# An antibody Fv against a bacterial nucleotidyl transferase domain protein

We begin with an antibody Fv sitting on its target, a bacterial polymerase nucleotidyl transferase domain-containing protein.

Here is the target: MDKREAVNEAIDKVRAYKSLVKKYFPVPVEKVYLFGSYAKGSFRKDSDIDVAIVVNHIEGDFFSIDPLLWNLKHQIDDRIEPILIATDSDMVDFLGEVKKFGMEIV

And here is the starting design: VH: QVQLVQSGAEVKKPGASVKVSCKASGYTFTSYTMEWVRQAPRQGLEWMGEIEGDSDLTRLNQKFKDRVTMTRDTSTSTVYMELSSLRSEDTAVYYCARREYGKNVDYWGQGTLVTVSS VL: DIVMTQTPLSLSVTPGQPASISCRSSQSLKRKYGNSLLYWYLHKPGQPPQLLIYEVSNRASGVPDRFSGSGSGTDFTLKISRVEAEDVGVYYCMQAHKKPDTFGGGTKVEIK

A model of the two together, with the target as the first chain:
């Protein structure tokens, strides 16, 4: 299998996931990143598709909206491993690490 | 205060259909998912499926295949669960339950007893 | 489907004594970025079920701190540090990791 084709497939799935999340998510989604092994090119066919969903702020309980990301992935690809990042509470700058080796999905 | 009020008990024959309603009040109906869970006599709880409050998006337990339909009416803040081709093993108490953003069920209806007997 | 197996099936507890309920899933419930979607409910006769614990270890609003949840992967535990009369009922674990959501078979807790 051509690695470029596999990365393009993953990008297409993350783009579909982004659209679905933006449609149903209760807070504005600012950015979406593909990161991890697919972004680095070190993946296997069965590797997780790591996706960062970036928002500015979450009113109330962060854990009240996290499971929605998990539930929506079932409509796209079960390999998707989503993480929710709120920029106003990202004290260890996890988003900075995502940006370093990841790619923004427009 | 959040309330989920279900339609009354039903008695049905095998092969018939039943449609149970669940009227929500005390919250923004379109902001939450509604789930359906049933319990047969002397048995545990069984998840039947869910429907979003702001769309027709559903997720149904494949055990019921084409027999279950879930719908909503936002103008009356009501969710419906219809189970067709009833069998005696469908005798159960059927609950609607509100789920906050897919996290957890936080409020339950009072339950609707459906009895299927020949 | 993910099968959830609870033990014991029933538990008779002297008031004030601890109780422990085990829940095992047929598949791992691990998520890479988040807690397992593993829940505990209490179903008292004549009442709808009530949520006790969400995402393995978080107590729902109004649930006393004598209830605690733990576990990972396929093995999860609900503990009641001191059982009270109001804790009588059937306890269920439930997973929302993979559709369909599935419940354990239940554990009946009684006071002796």
């Amino acid at each position: 299998m051509d690695k470029r084709e596999a990365v393009n497939e993953a990008i297409d799935k993350v783009r579909a996931y982004k659209s679905l999340v933006k449609k149903y998510f209760p807070v504005p989604v600012e950015k979406v990143y593909l990161f991890g092994s697919y972004a680095k090119g070190s993946f296997r066919k069965d590797s997780d598709i790591d996706v960062a969903i970036v928002v500015n702020h979450i009113e109330g309980d962060f854990f009240s909206i996290d499971p929605l990301l998990w539930n929506l992935k079932h409509q796209i690809d079960d390999r998707i491993e989503p993480i929710l990042i709120a920029t106003d509470s990202d004290m260890v700058d996890f988003l900075g690490e995502v940006k370093k080796f990841g790619m923004e999905i427009v | 205060q959040v309330q989920l009020v279900q339609s009354g008990a039903e008695v049905k024959k095998p092969g018939a259909s039943v449609k149970v309603s669940c009227k929500a009040s005390g919250y923004t109906f379109t902001s939450y998912t509604m789930e359906w869970v049933r319990q047969a006599p002397r048995q545990g709880l069984e998840w039947m499926g869910e429907i979003e409050g702001d769309s027709d998006l559903t997720r149904l337990n494949q055990k019921f295949k084409d027999r279950v339909t879930m719908t909503r009416d936002t103008s009356t803040s009501t969710v419906y669960m219809e189970l067709s081709s009833l069998r005696s093993e469908d005798t159960a108490v059927y609950y609607c339950a509100r789920r906050e953003y897919g996290k957890n069920v936080d409020y339950w209806g009072q339950g609707t007893l459906v009895t299927v007997s020949s | 489907d993910i099968v959830m197996t609870q033990t014991p099936l029933s538990l008779s507890v002297t008031p004030g004594q601890p109780a422990s309920i085990s829940c095992r899933s047929s598949q791992s419930l691990k998520r890479k970025y988040g807690n397992s979607l593993l829940y505990w409910y209490l179903h008292k006769p004549g009442q709808p079920p009530q949520l006790l614990i969400y995402e393995v270890s978080n107590r729902a609003s109004g649930v006393p701190d004598r209830f605690s949840g733990s576990g990972s992967g396929t093995d999860f535990t609900l503990k009641i540090s001191r059982v009270e009369a109001e804790d009588v009922g059937v306890y269920y674990c439930m997973q929302a990791h993979k559709k369909p959501d599935t419940f354990g078979g239940g554990t009946k807790v009684e006071i002796k």

Numbering runs sequentially along each chain and follows no antibody scheme. The structures, and whether each mutation raises or lowers binding, are computed predictions that no measurement has confirmed.

The light chain supplies most of the starting contacts. In CDR-L1, light R31 and K32 form salt bridges with target aspartates, light Y33 lies against a target strand, and light L37 rests on a helix at target P67 and W70. Light H97, in CDR-L3, also meets target W70. From the heavy chain, L57 leans on target Y24 and Q75, and K103 on target S64.

We compare each variant with the baseline, meaning the best design so far.

## The heavy loops near target S64 and Y24

Heavy K103I, in CDR-H3, comes out far behind the starting design in the prediction. The lysine lies against target S64, in a stretch that includes the acidic D61 and D66. The isoleucine variant cannot be placed reliably, so we have no new contacts to read. A flexible, positive side chain may suit this acidic neighborhood better than a branched hydrocarbon.

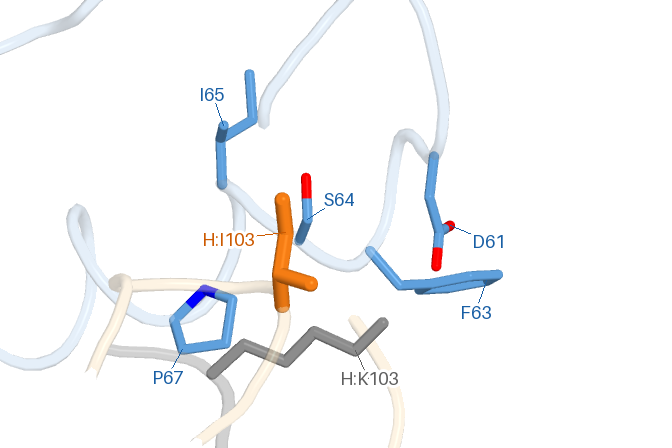
Heavy K103I is laid onto the earlier pose, with the old side chain gray, the new one orange, and target D61, F63, S64, I65 and P67 blue. Dashes in these pictures mark polar contacts in a single prediction; the discussion ignores those that don't recur across predictions.

With heavy D54E, in CDR-H2, predicted affinity is higher. The aspartate only grazes target Y24, and the glutamate, with the same charge and one more methylene, has no stable contact with the target. The contacts do not explain the gain. Heavy D54E joins the baseline.

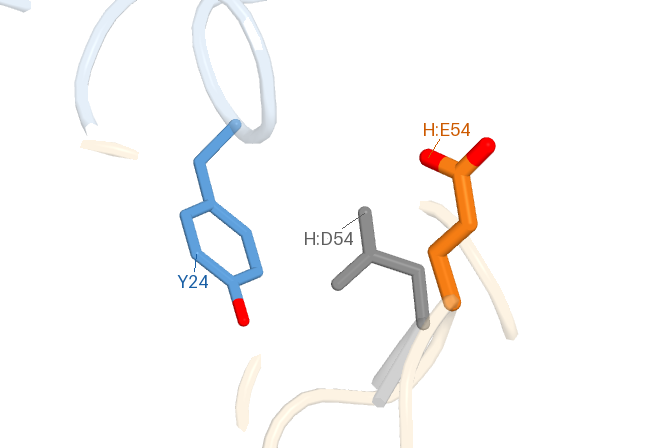
Heavy D54E is shown beside target Y24.

In the same loop, heavy E52F comes out ahead in the prediction. Where the glutamate hardly reaches target Y24, the phenylalanine packs against both Y24 and L72. An aromatic ring plausibly covers these largely nonpolar side chains better than a carboxylate can. Nearby, heavy L57 regains its contact with target Q75, and heavy R59 now rests on target H74 and hydrogen bonds to its backbone. We carry heavy E52F+D54E forward.

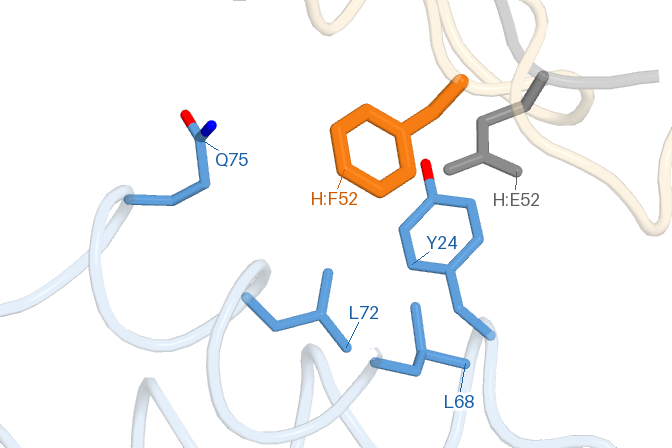
Heavy E52F appears among target Y24, L68, L72 and Q75.

## CDR-L1, target F63 and the acidic patch

Light N35R has lower predicted affinity than the baseline. Both asparagine and arginine lie against target F63, so the longer side chain finds no new partner. Meanwhile light Y54 loses its contact with target D61, and light E55 is no longer close to target D66. The arginine may be nudging the neighboring CDR-L2 away, and we keep the asparagine.

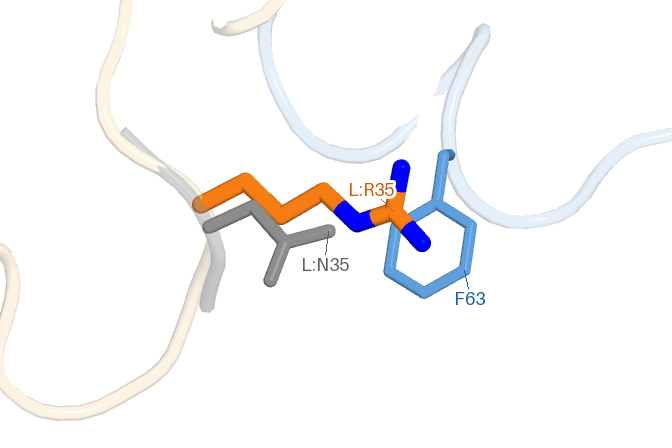
Light N35R is drawn with target F63.

Light K32N also comes out behind in the prediction. The lysine forms salt bridges with two target aspartates, D48 and D50. Asparagine preserves the packing and backbone hydrogen bond to target E81, but offers only a hydrogen bond to D48 in place of those bridges. Light Y54 leaves target D61 as well. The likely cost is the missing positive charge in a cluster of acids.

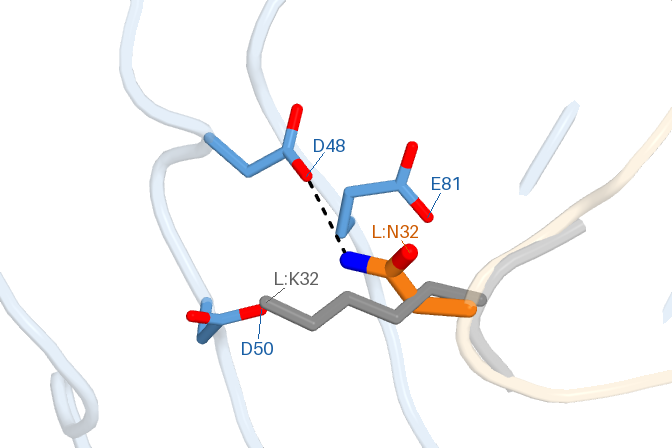
Light K32N is seen with target D48, D50 and E81.

Next door, light Y33S makes predicted affinity far lower. The tyrosine fits against target F35, D50 and the strand from E81 to I83, and it hydrogen bonds to D50. With serine, the model settles on no trustworthy arrangement. Serine still has a hydroxyl, but presumably lacks the reach to use it in the same way, and it has no ring to cover that surface.

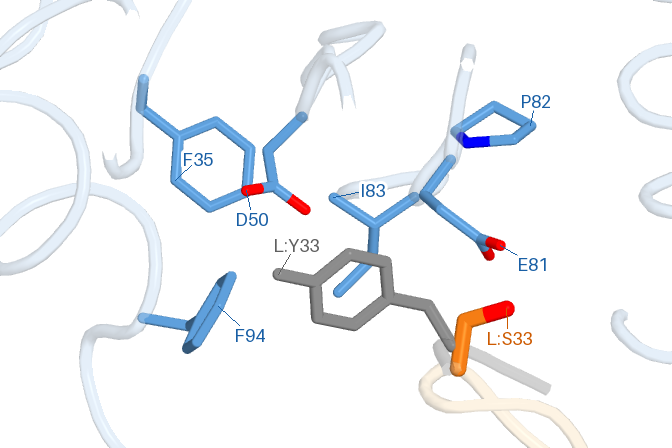
Light Y33S is laid onto the earlier pose, with target F35, D50, E81, P82, I83 and F94.

The prediction puts light N35W far behind the baseline. Tryptophan touches target F63, just as asparagine does, and the losses appear on the other chain. Heavy R59 gives up both contacts with target H74, and heavy G102 loses its backbone hydrogen bond to target S64. Together with the arginine result, this suggests that bulk at light 35 shifts how the Fv sits.

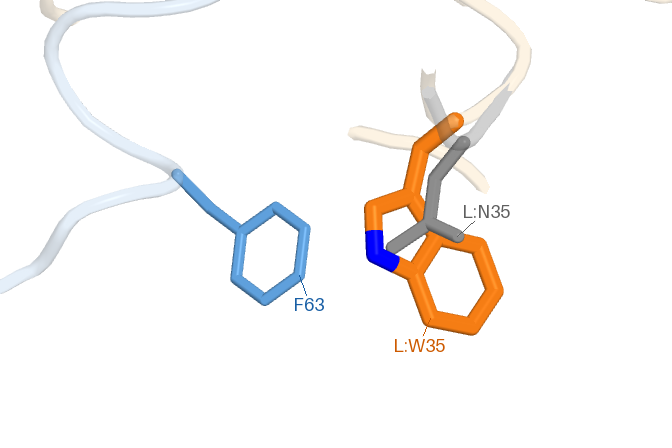
Light N35W is shown next to target F63.

## Around target H74 and Y24

For heavy R59K, in CDR-H2, predicted affinity is much higher. Both side chains are positive, rest on target H74 and hydrogen bond to its backbone, but lysine also packs against target Q75. Two more hydrogen bonds appear, one from heavy S31 to the backbone of target Y24, and one from the backbone of heavy T58 to target Q75. Perhaps the smaller charged tip lets the heavy loops settle more snugly. The baseline becomes heavy E52F+D54E+R59K.

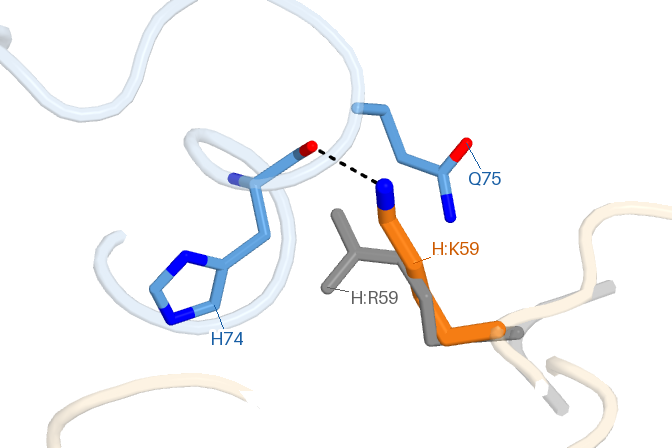
Heavy R59K appears with target H74 and Q75.

Light K99N, in CDR-L3, falls far behind this new baseline in the prediction. The lysine lies against target H74, while the shorter asparagine holds no lasting contact. Heavy K59 loses its hydrogen bond to H74 and engages target N71, and the hydrogen bonds from heavy S31 and T58 disappear, although heavy K103 picks up target S64. Light K99 may therefore help hold both chains in register on this helix.

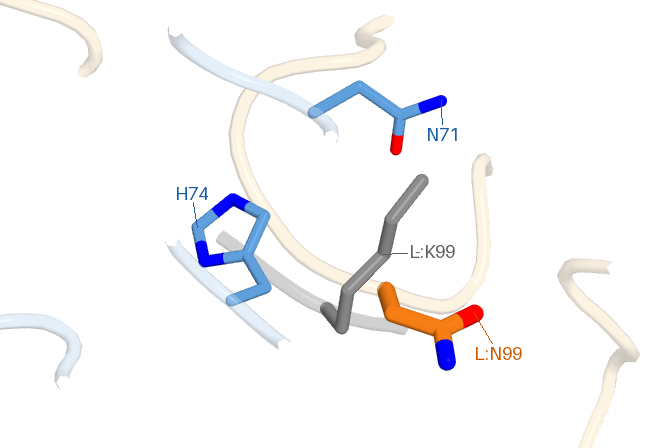
Light K99N is drawn with target N71 and H74.

Enlarging the ring with heavy F52W gives lower predicted affinity. In the current baseline, the phenylalanine sits on target Y24 and L68. Tryptophan keeps both and adds target L72, but heavy S31 loses its hydrogen bond, heavy K59 its packing on target H74, and heavy Y101 its packing on target P67. The larger ring seems to fit at its neighbors' expense, so phenylalanine stays.

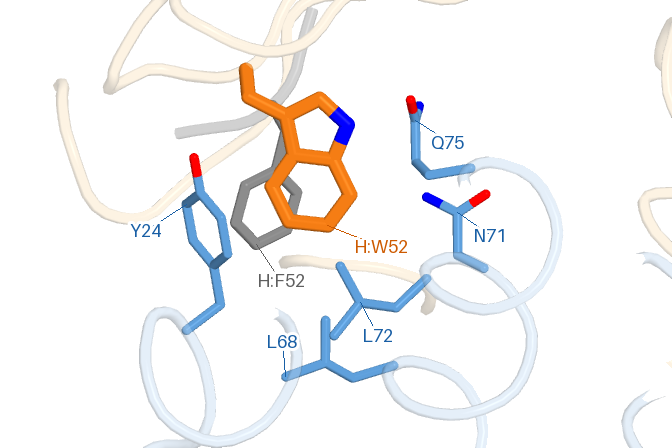
Heavy F52W is seen among target Y24, L68, N71, L72 and Q75.

## CDR-L1 at target D66 and W70

With light R31V, predicted affinity is far lower. Arginine does two jobs here, forming a salt bridge with target D66 and lying against target W70. Valine is short and neutral, so it cannot pair with the acid and probably covers little of the tryptophan. That remains an inference, because this variant has no dependable pose.

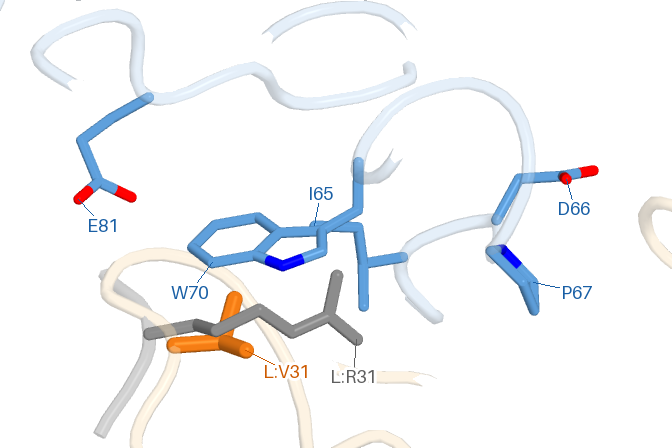
Light R31V is shown with target I65, D66, P67, W70 and E81.

Light R31F likewise comes out far behind in the prediction. A phenyl ring could in principle stack on target W70, but it cannot replace the salt bridge to D66, and again the placement is uncertain. Since a small and a large hydrophobic residue both fare poorly, arginine's charge probably matters, and we leave it in place.

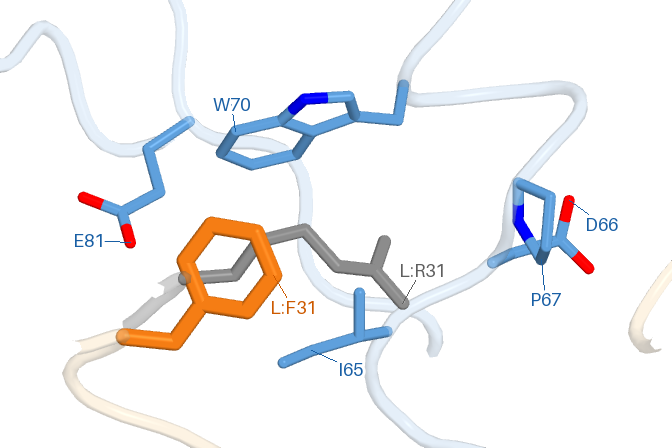
Light R31F appears with target I65, D66, P67, W70 and E81.

## Along the helical stretch from target F63 to Q75

Predicted affinity is lower for heavy K59L. Leucine packs against target H74 and Q75 as lysine does, but its side chain cannot donate a hydrogen bond to the H74 backbone. Heavy S31 also loses its bond to target Y24. So arginine makes the H74 hydrogen bond, leucine makes the Q75 contact, and lysine makes both, which may be why it ranks highest.

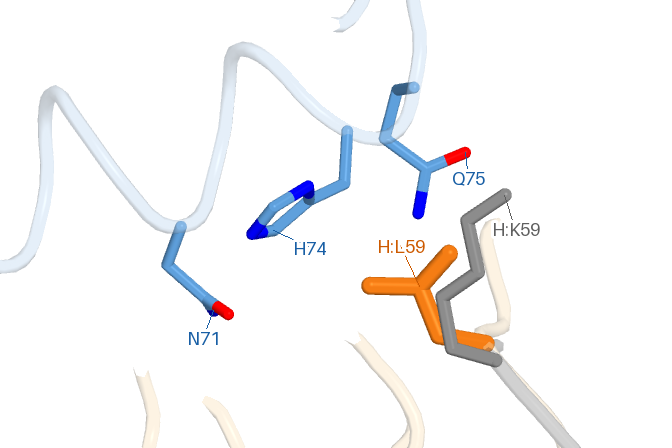
Heavy K59L is drawn beside target N71, H74 and Q75.

In CDR-L3, light K98Y ends up behind in the prediction. The lysine only brushes target H74, the tyrosine finds no consistent partner, and no other contacts change. Such a small difference offers little explanation for the drop. The lysine remains.

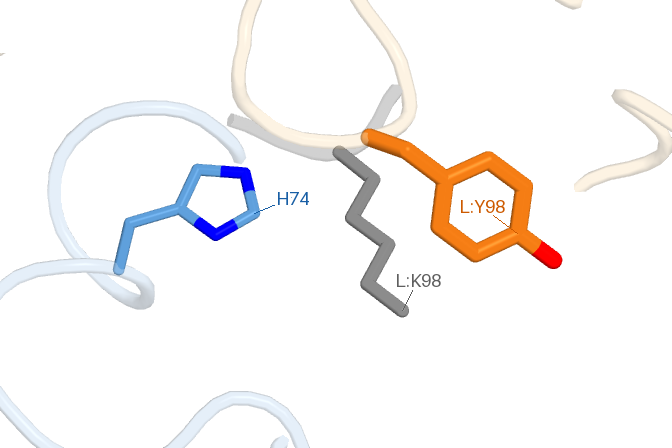
Light K98Y is shown near target H74.

Reversing a charge in CDR-L2 with light E55R leaves predicted affinity lower. The glutamate sits near target D66, another negative charge, so we might expect a positive residue to help. Yet arginine rests on target F63 without forming a salt bridge, and heavy S31 loses its hydrogen bond to target Y24. One possibility is that D66, already paired with light R31, has little to offer a second arginine.

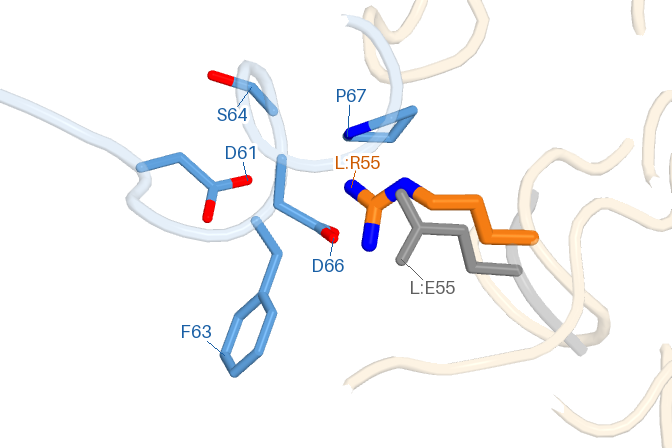
Light E55R appears with target D61, F63, S64, D66 and P67.

Heavy T58H, in CDR-H2, comes out about level with the baseline in the prediction. Threonine hydrogen bonds through its backbone to target Q75, whereas histidine makes only glancing contact there. Light N35 gains a contact with target F63, which may offset the loss. With no clear advantage, the mutation is not carried forward.

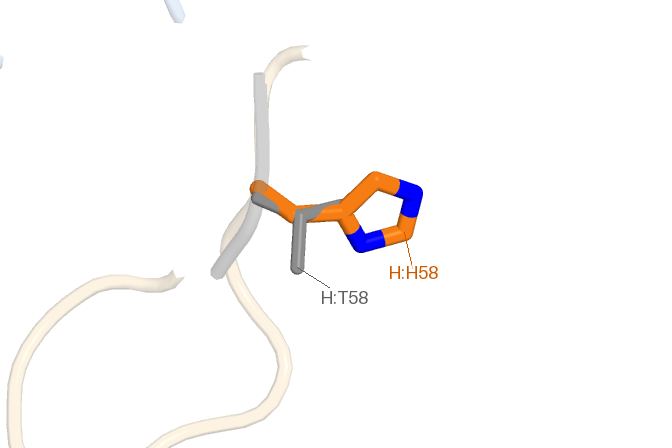
Heavy T58H is shown with no target residue close enough to draw.

## The whole interface

The best design is heavy E52F+D54E+R59K, with all three mutations in CDR-H2 and the light chain unchanged. Its predicted affinity is far higher than that of the starting design, and its interface is modelled with confidence.

Here is its sequence: VH: QVQLVQSGAEVKKPGASVKVSCKASGYTFTSYTMEWVRQAPRQGLEWMGEIFGESDLTKLNQKFKDRVTMTRDTSTSTVYMELSSLRSEDTAVYYCARREYGKNVDYWGQGTLVTVSS VL: DIVMTQTPLSLSVTPGQPASISCRSSQSLKRKYGNSLLYWYLHKPGQPPQLLIYEVSNRASGVPDRFSGSGSGTDFTLKISRVEAEDVGVYYCMQAHKKPDTFGGGTKVEIK

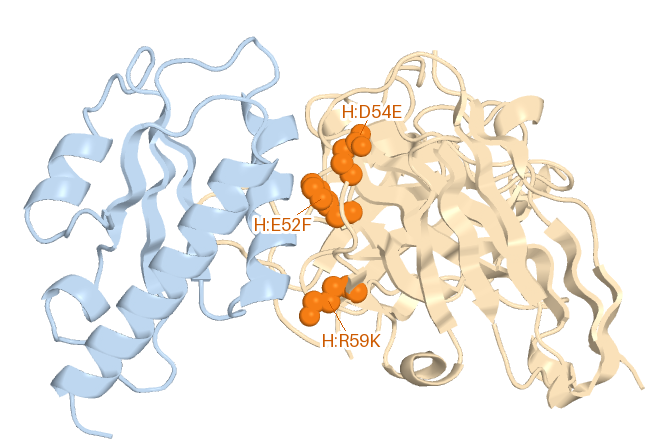
The final complex shows the target in pale blue, the binder in pale orange, and heavy E52F+D54E+R59K as orange spheres.

So what does this target want from a binder? On its acidic surface, the predictions favor long, positive side chains that reach a partner: arginine at light 31 for target D66 and W70, and lysine at light 32 for target D48 and D50. Beside them, they favor tyrosine at light 33, which combines broad packing with a hydrogen bond.

On the helices, they favor phenylalanine at heavy 52 against target Y24 and L68, over either an acid or a larger ring. Around target H74, they favor lysines at heavy 59 and light 99, the first supplying a hydrogen bond as well as packing. They also prefer lysine at heavy 103 and, for reasons the contacts leave open, glutamate at heavy 54 and lysine at light 98. Heavy 58 accepts threonine or histidine about equally.

The predictions argue against neutral replacements for those positive residues, against removing the ring at light 33, and against bulk at light 35 or arginine at light 55. Several disfavored mutations keep or add a local contact while others are lost across the interface, so we should judge each side chain by how both the heavy and light chains sit with it in place.